# Shaping a minibinder against a Seohaeicola sulfotransferase-family protein

The surface covered by this binder combined nonpolar side chains on helices, loops with exposed backbone groups, and scattered arginines, lysines and histidines. It belonged to a sulfotransferase family 2 domain-containing protein from Seohaeicola. All structures and binding outcomes here were computed, and none was checked by experiment.

Target sequence: MIISRSHNFVFIHIAKNGGTSVEFVLKQYGIKGLNRTHLNEAISMLPYQRAPENMVHPPHMNACWIRDRIGHDIFDNMFTFAIVRNPFDQMVSRYEYVRQNKRHHSHRAAARLNFSDFLTIQRWRNWNFTKTQHSKVADKQGNIVVKKIYRFECFSEILPDVTSILGLPQPDIMPHSNASERKPYQEYYDKSSRHFVEKHFRKDLEFFEYSFD

Starting binder: MTLKEQVKAVKQEYEDVVLFGDGNGEDEIVIAEMSALLRELRAEKAYDLLEELVSFITQMHVNQHGEL

The predicted pose of the binder on its target:
């Protein structure tokens, strides 16, 4: 997430949707904030082991949390935006990230699991895993509260549009999404894992008009 | 200030920096204060307050990045 009062924007970072590349360009206009090193160091201070997923509350209001605290008038006069991705592709991106990132708290578990078992086990051990992309940008009534929803599948168009709207300089080198460096996401799925995403991420599929393909 | 009051104050200070900071290093100062307070809470064996501040940091990280 980036909040820039001086440049009048809010970027709601939904995980695994290219947000890190967008933040690399736009972070100069806001605070850096907490990173994974800060999180890991904080958790290490506990005199006992805690699963990080047990340290947060289930309803997590990213866009609404900001809006309620800065004021509806201020928020509604800012350029507020997020990036969404096909939920089937997003789940594969999460699996590969955790499986390949030795610093991730779930790395050892994910490295031993196939994709279908990963989805099932993460459902039981991580309440945040079931949180839809829609829930990051919607109010309790299900209404979208941000001005613009970009699609990860059109990634190369995002920063040019954002910088044009905000009157910001485009970077000399445009970041890439990195999604093209693995198998097509469809190849990871079986009948069970496909049903899992269709059930738990139905709101994202319906609202953002995604399908398995 | 008591340890409880310090935890409350630094949580409020970090929320204010997230909402109103402008990238002038205000966040780095408050993060350093939270880190120092974590070490003090552990040393004083104030484990309820320590867990409260760790939970806050975890929550703020998730709010910022959309994931754990």
């Amino acid at each position: 997430m980036i909040i820039s009062r001086s440049h009048n924007f809010v970027f709601i970072h939904i995980a695994k949707n290219g947000g890190t590349s967008v933040e690399f360009v736009l972070k100069q206009y806001g605070i850096k904030g907490l990173n994974r090193t800060h999180l890991n160091e904080a958790i290490s201070m506990l005199p006992y082991q805690r699963a990080p997923e047990n340290m947060v509350h289930p309803p997590h209001m990213n866009a609404c949390w900001i809006r309620d605290r800065i004021g509806h008038d201020i928020f509604d006069n800012m350029f507020t935006f997020a990036i969404v991705r096909n939920p089937f592709d997003q789940m594969v991106s999460r699996y590969e990230y955790v499986r390949q990132n030795k610093r991730h708290h779930s790395h050892r578990a994910a490295a031993r699991l196939n994709f279908s078992d990963f989805l099932t086990i993460q459902r039981w051990r991580n309440w945040n895993f079931t949180k839809t992309q829609h829930s990051k940008v919607a109010d309790k009534q299900g209404n979208i509260v941000v001005k613009k929803i970009y699609r990860f599948e059109c990634f190369s168009e995002i920063l040019p549009d954002v910088t044009s709207i905000l009157g910001l300089p485009q970077p000399d080198i445009m970041p890439h999404s990195n999604a093209s460096e693995r198998k097509p996401y469809q190849e990871y799925y079986d009948k069970s894992s496909r049903h899992f995403v269709e059930k738990h991420f139905r709101k994202d599929l319906e609202f953002f008009e995604y399908s398995f393909d | 200030m008591t340890l409880k009051e310090q935890v409350k104050a630094v949580k409020q200070e970090y929320e204010d920096v997230v909402l109103f900071g402008d990238g002038n290093g205000e966040d780095e100062i408050v993060i350093a204060e939270m880190s120092a307070l974590l070490r003090e809470l552990r040393a004083e064996k104030a484990y309820d307050l320590l867990e409260e501040l760790v939970s806050f940091i975890t929550q703020m990280h998730v709010n910022q990045h959309g994931e754990l």

The binder had 68 residues, forming three helices and a short tail. Each trial made substitutions in the working design, the best one so far, and was judged against it.

## Trial 1: Ile57→Trp and Gln64→Met

With Ile57→Trp and Gln64→Met in the third helix, the binder was predicted to bind worse. Tryptophan kept the contacts with target Leu34 and Ala42 and added His38. Gln64 had hydrogen-bonded to the backbone of target Met1, Lys32 and Leu34, whereas methionine only grazed Met1 and Lys32. Either substitution could have been responsible, and neither was kept.

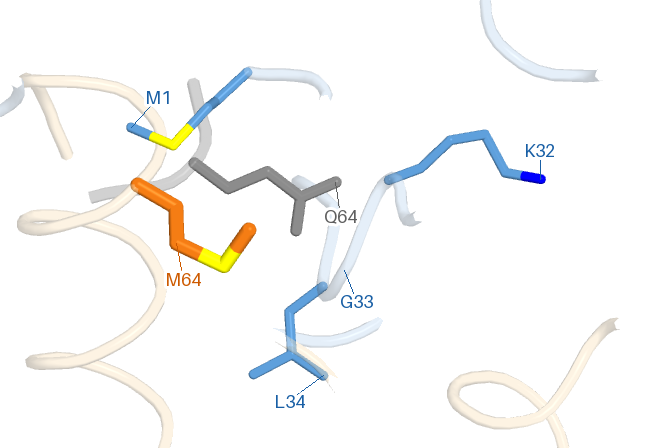
Gln64→Met beside target Met1, Lys32, Gly33 and Leu34, with the old side chain gray, the new one orange and the target residues blue. Dashes in these pictures mark polar contacts in a single prediction; the description keeps to bonds found in a majority of the models.

## Trial 2: Asp22→Glu and Val62→Met

Asp22→Glu in the first loop and Val62→Met in the third helix made the modelled interface deteriorate. Aspartate had hydrogen-bonded to target Ser6, but the longer glutamate lay against Arg5, suggesting that reach mattered. Methionine retained target Val56 and added Asn128. Binder Val17 and Val18 also left target Ile31. The pair was dropped.

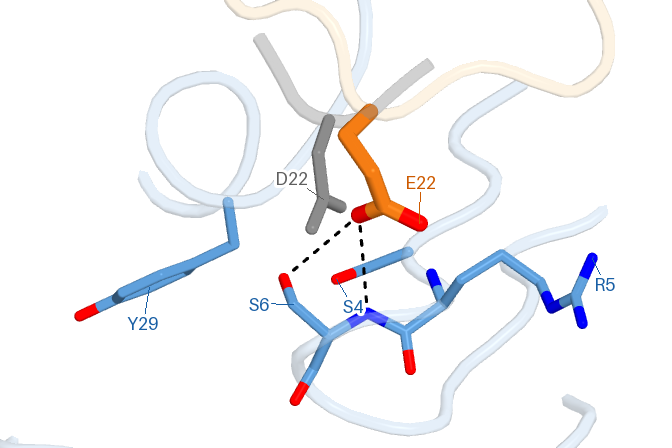
Asp22→Glu near target Ser4, Arg5 and Ser6.

## Trial 3: Tyr14→Ala, Gln64→Met and Leu68→Trp

Predicted binding was far worse after Tyr14→Ala, Gln64→Met and Leu68→Trp, and all were discarded. In the first helix, alanine gave up tyrosine's packing and hydrogen bond with target Leu34. Methionine could not replace glutamine's bonds to the target's Lys32 and Leu34 backbone. At the tail's end, tryptophan stayed against target Pro52, Glu53 and His105 but lost the backbone bond to Arg36.

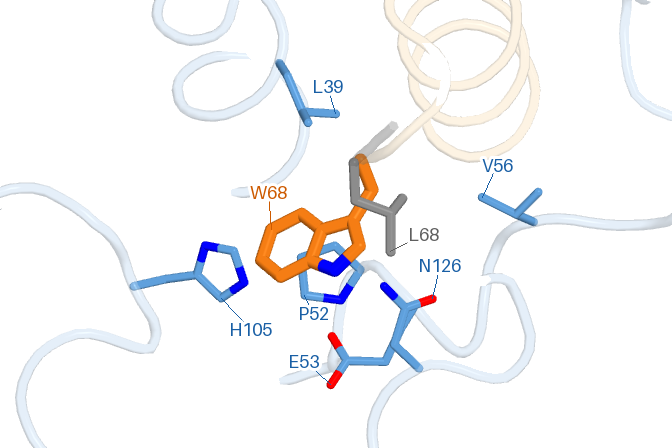
Leu68→Trp among target Leu39, Pro52, Glu53 and His105.

## Trial 4: Glu15→Gln and Val62→Thr

Glu15→Gln and Val62→Thr left predicted binding about the same and were not adopted. In the first helix, glutamine only brushed target Trp65, where glutamate had rested. Threonine, shaped like valine but more polar, lost steady contact with target Val56. Neither contact appeared essential.

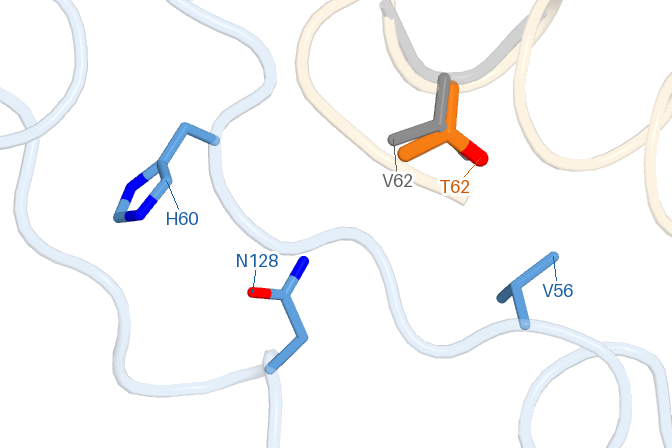
Val62→Thr near target Val56, His60 and Asn128.

## Trial 5: Asp27→Thr, Ile31→Val and Val62→Gly

Under Asp27→Thr, Ile31→Val and Val62→Gly, the modelled interface deteriorated sharply. In the second helix, binder Asp27 had hydrogen-bonded to the backbone of target Lys32 and Gly33; threonine kept only the Lys32 bond. The smaller valine at binder position 31 also lost target Gly33. Glycine gave up target Val56, as threonine had without penalty, but may additionally have loosened the third helix. None was kept.

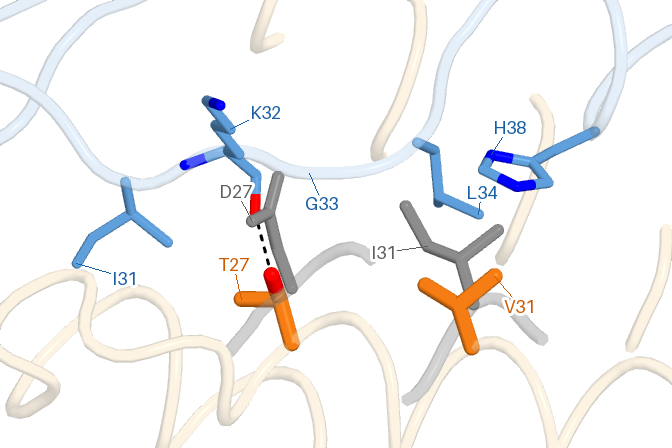
Asp27→Thr and Ile31→Val beside target Ile31, Lys32, Gly33, Leu34 and His38.

## Trial 6: Arg39→Asn, Arg42→Phe and Tyr47→Val

The variant carrying Arg39→Asn, Arg42→Phe and Tyr47→Val was predicted to bind far worse and was set aside. Both second-helix arginines had leaned on target Met45, while the third-helix tyrosine had covered target Pro47. The variant could not be placed reliably on the target, so its contacts offered no explanation.

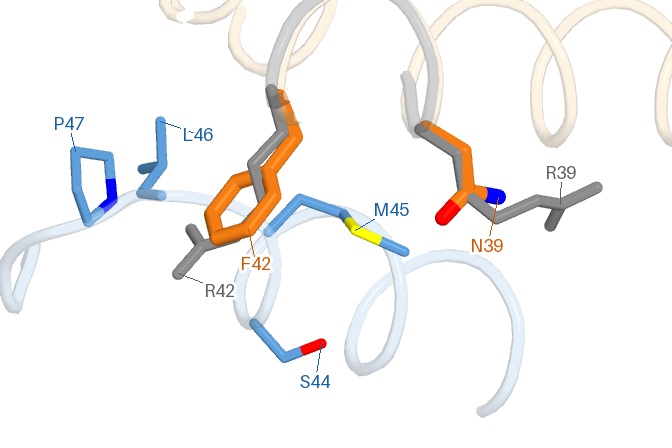
Arg42→Phe and Arg39→Asn, overlaid on the earlier design's pose, near target Ser44, Met45, Leu46 and Pro47.

## Trial 7: Leu38→Met and Arg42→Tyr

Leu38→Met and Arg42→Tyr, both in the second helix, made little difference to predicted binding. Methionine covered target Ala42 and Met45 as leucine had, consistent with their similar nonpolar character. Tyrosine exchanged arginine's contact with target Met45 for one with Pro47. The working design stayed as it was.

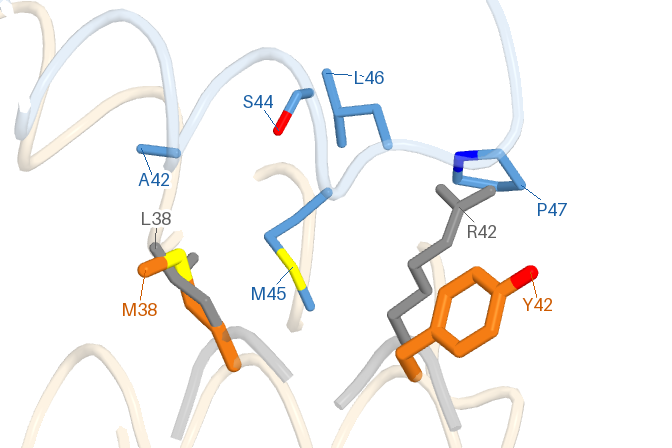
Leu38→Met and Arg42→Tyr beside target Ala42, Met45 and Pro47.

## Trial 8: Ser35→Phe and Thr58→Val

With Ser35→Phe and Thr58→Val, the modelled interface improved, and both entered the working design. The second-helix serine had lacked a steady partner, whereas phenylalanine reached target His38, Glu41 and Ala42. In the third helix, valine kept target Leu39 and Met55 and traded Val56 for Ile43. The ring's added coverage and the replacement of a hydroxyl by a methyl in nonpolar surroundings were both plausible contributors.

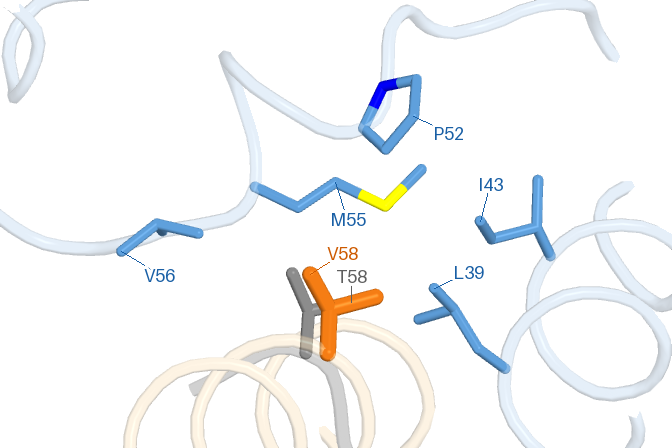
Thr58→Val among target Leu39, Ile43, Met55 and Val56.

## Trial 9: Glu15→Tyr and Asp27→Glu

Glu15→Tyr and Asp27→Glu gave much worse predicted binding and were rejected. Tyrosine still lay against target Trp65. Glutamate at binder position 27 touched target Ile31 but lost the hydrogen bonds to Lys32 and Gly33. Its extra methylene may have carried the carboxylate out of register with that backbone.

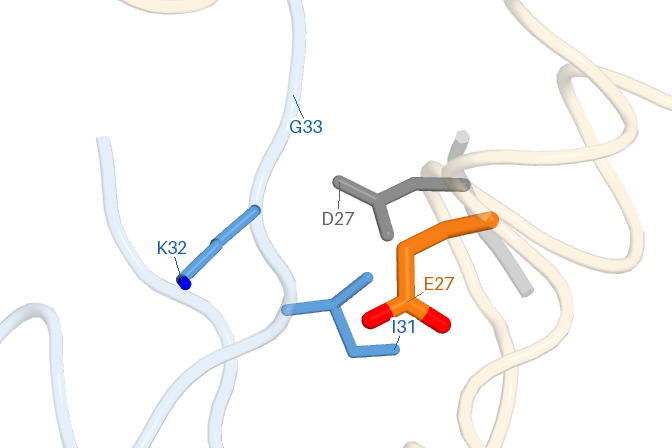
Asp27→Glu beside target Ile31, Lys32 and Gly33.

## Trial 10: Glu51→Asp and His61→Phe

After Glu51→Asp and His61→Phe in the third helix, the binder was predicted to bind better. Aspartate preserved the hydrogen bond to target Tyr48 and the salt bridge with Arg50, and also met Leu46. Phenylalanine retained histidine's contacts with target Leu34, Asn35 and Leu39 and added Arg36. A nonpolar ring may have suited those leucines, though its effect was not isolated. Both substitutions were carried forward.

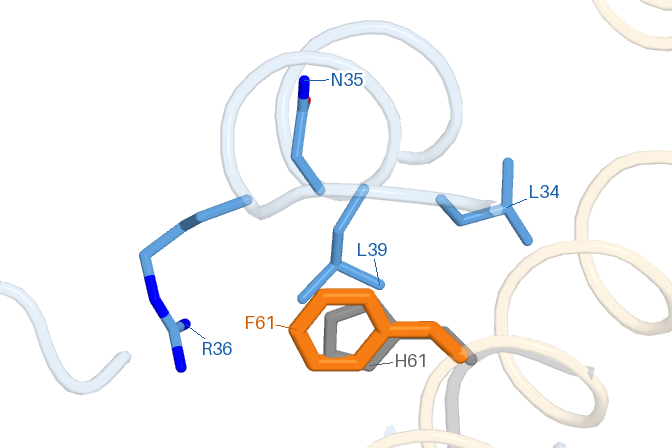
His61→Phe among target Leu34, Asn35, Arg36 and Leu39.

## Trial 11: Arg42→Lys and Gln64→Gly

Predicted binding held roughly level with Arg42→Lys and Gln64→Gly, and neither was adopted. Lysine only skimmed target Met45, where arginine had rested. Glycine kept the backbone bond to target Met1 but lost glutamine's bonds to Lys32 and Leu34, while binder Tyr14 regained one to target Leu34. Glutamine's side-chain bonds therefore seemed dispensable here, so their loss alone was a doubtful explanation for the methionine variants.

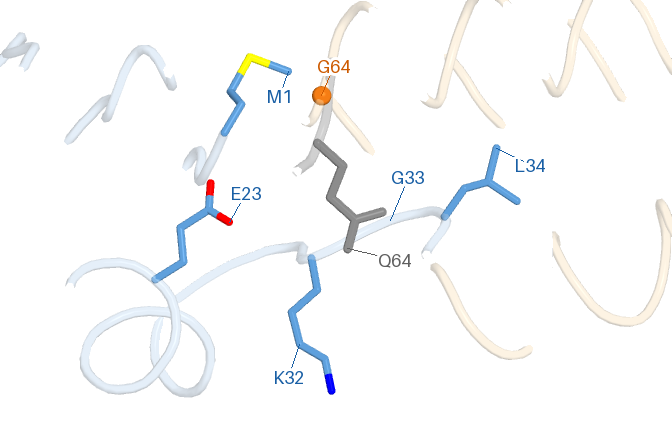
Gln64→Gly near target Met1, Lys32, Gly33 and Leu34.

## Trial 12: Asp27→Arg and Asn63→Lys

Asp27→Arg with Asn63→Lys caused a large deterioration of the modelled interface. Arginine bonded to the backbone of target Ile31 and Lys32 instead of Lys32 and Gly33. Late in the third helix, asparagine had hydrogen-bonded to target Met1 and His60 and touched Met61; lysine met only Trp65. Those losses, or added positive charge near basic target residues, may have been costly. Both substitutions were dropped.

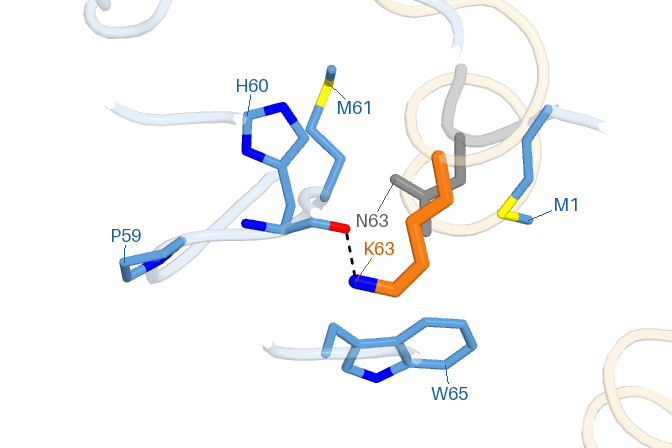
Asn63→Lys near target Met1, His60, Met61 and Trp65.

## Trial 13: Gln59→Tyr and Gln64→Ala

Gln59→Tyr and Gln64→Ala produced a variant predicted to bind worse, which was not kept. Binder Gln59 had rested on target Val56 and His60 and bonded to the His57 backbone, but tyrosine made only glancing contacts nearby. Alanine retained just the backbone bond to target Met1. Because glycine had done likewise without penalty, tyrosine was the likelier cause, though this remained an inference.

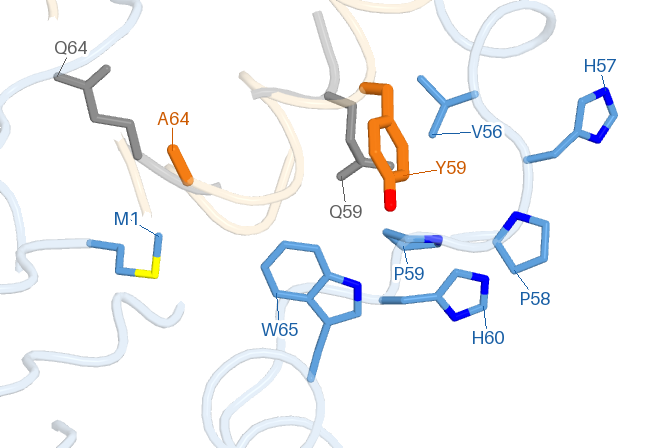
Gln64→Ala and Gln59→Tyr near target Met1, Val56, His57 and His60.

## Trial 14: Gln12→Ser, Glu13→Lys and Gln64→Glu

Together, Gln12→Ser, Glu13→Lys and Gln64→Glu improved the modelled interface and joined the working design. Neither first-helix position had made steady target contact; afterwards serine grazed target Arg69 and lysine still had no partner. Glutamate kept the bonds to target Met1 and Leu34, lost the one to Lys32, and gained packing against Leu34 and a backbone bond to His13. This rearrangement may have helped, but so might indirect effects of the other substitutions.

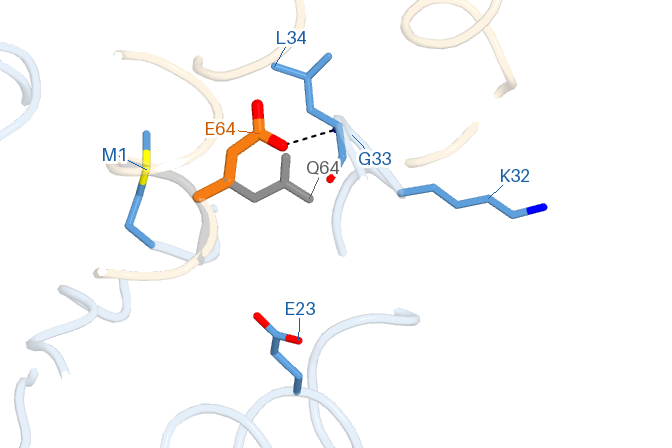
Gln64→Glu beside target Met1, Lys32, Gly33 and Leu34.

## Trial 15: Glu15→Asp, Leu50→Met and Leu68→Phe

Glu15→Asp, Leu50→Met and Leu68→Phe left predicted binding essentially unchanged and were not retained. The shorter aspartate lost the salt bridge that glutamate now made with target Arg69. In the third helix, methionine kept target Met45 but lost Leu46. Phenylalanine preserved the backbone bond to target Arg36 and the packing against Pro52, Glu53 and His105, apparently an adequate substitute for leucine.

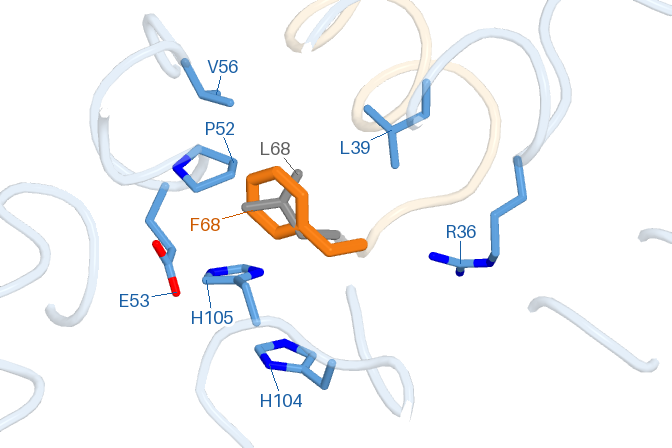
Leu68→Phe among target Arg36, Pro52, Glu53 and His105.

## Trial 16: Leu19→Phe, Asp27→Arg and Met60→Arg

With Leu19→Phe, Asp27→Arg and Met60→Arg, predicted binding became far worse, and all were discarded. In the first helix, phenylalanine kept most of leucine's partners, exchanging target Met61 for Ile3. Binder Arg27 lost target Ile31 but retained the bonds to Lys32 and Gly33, so missing hydrogen bonds could not explain every result there. Binder Arg60 left target Met61 for Trp65 and approached Arg69, where like charges probably repelled.

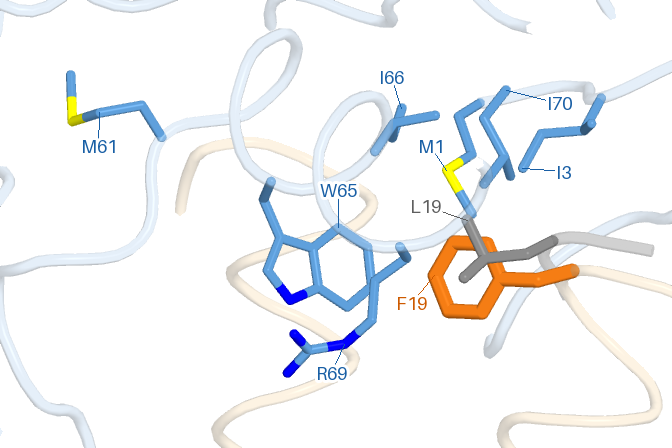
Leu19→Phe among target Ile3, Met61, Trp65, Ile66, Arg69 and Ile70.

## Trial 17: Phe35→Ile, Ser55→Glu and Leu68→Lys

Following Phe35→Ile, Ser55→Glu and Leu68→Lys, the modelled interface deteriorated greatly. Isoleucine touched target Glu41 but no longer His38 or Ala42. In the third helix, glutamate met target His57 and gave up serine's bond to Arg50 and contact with Met55. Lysine kept only the backbone bond to target Arg36, losing all of leucine's packing. Reduced coverage at several sites was a plausible cause, and none was kept.

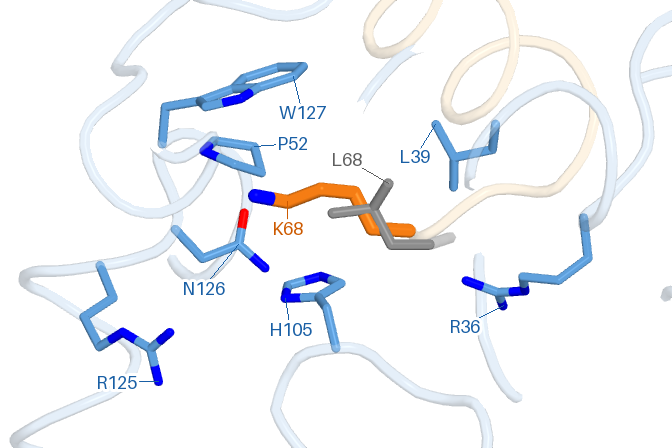
Leu68→Lys near target Arg36, Leu39, Pro52 and His105.

## The resulting design

The best design came from trial 14 and was predicted to bind far better than the start. It carried Gln12→Ser, Glu13→Lys, Ser35→Phe, Glu51→Asp, Thr58→Val, His61→Phe and Gln64→Glu.

Final binder: MTLKEQVKAVKSKYEDVVLFGDGNGEDEIVIAEMFALLRELRAEKAYDLLDELVSFIVQMFVNEHGEL

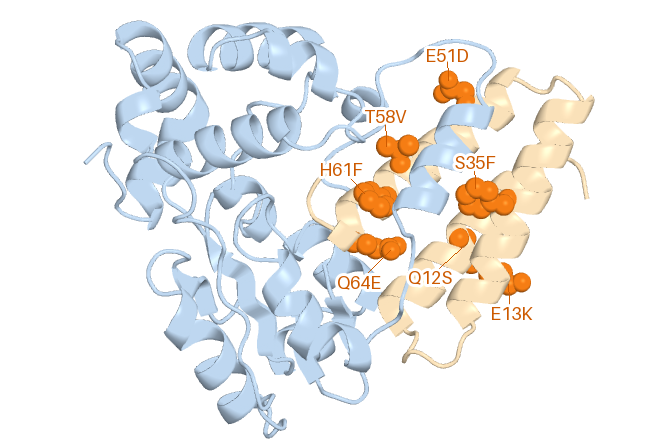
The final complex, with the target pale blue, the binder pale orange and side chains that differ from the start as orange spheres.

## What this target wants from a binder

The predictions favored nonpolar coverage of the target from Leu34 to Met55, with phenylalanines at binder positions 35 and 61 and valine at 58. Binder Leu19 covered the patch around target Trp65 and Ile70, and leucine or phenylalanine at binder position 68 suited target Pro52 and His105.

Among polar residues, they favored binder Asp27 against the target's Lys32 and Gly33 backbone, Asp22 at target Ser6, Asp51 and Ser55 at target Arg50, Gln59 and Asn63 at target His60, and Glu64 near target Leu34. Binder positions 15, 38, 42, 50 and 62 tolerated some variation.

The predictions argued against replacing binder Asp27, placing positive charge at 60, 63 or 68, and shrinking the aromatic residues at 14, 35 or 47. Because every trial combined substitutions, these preferences remained inferences from groups of changes.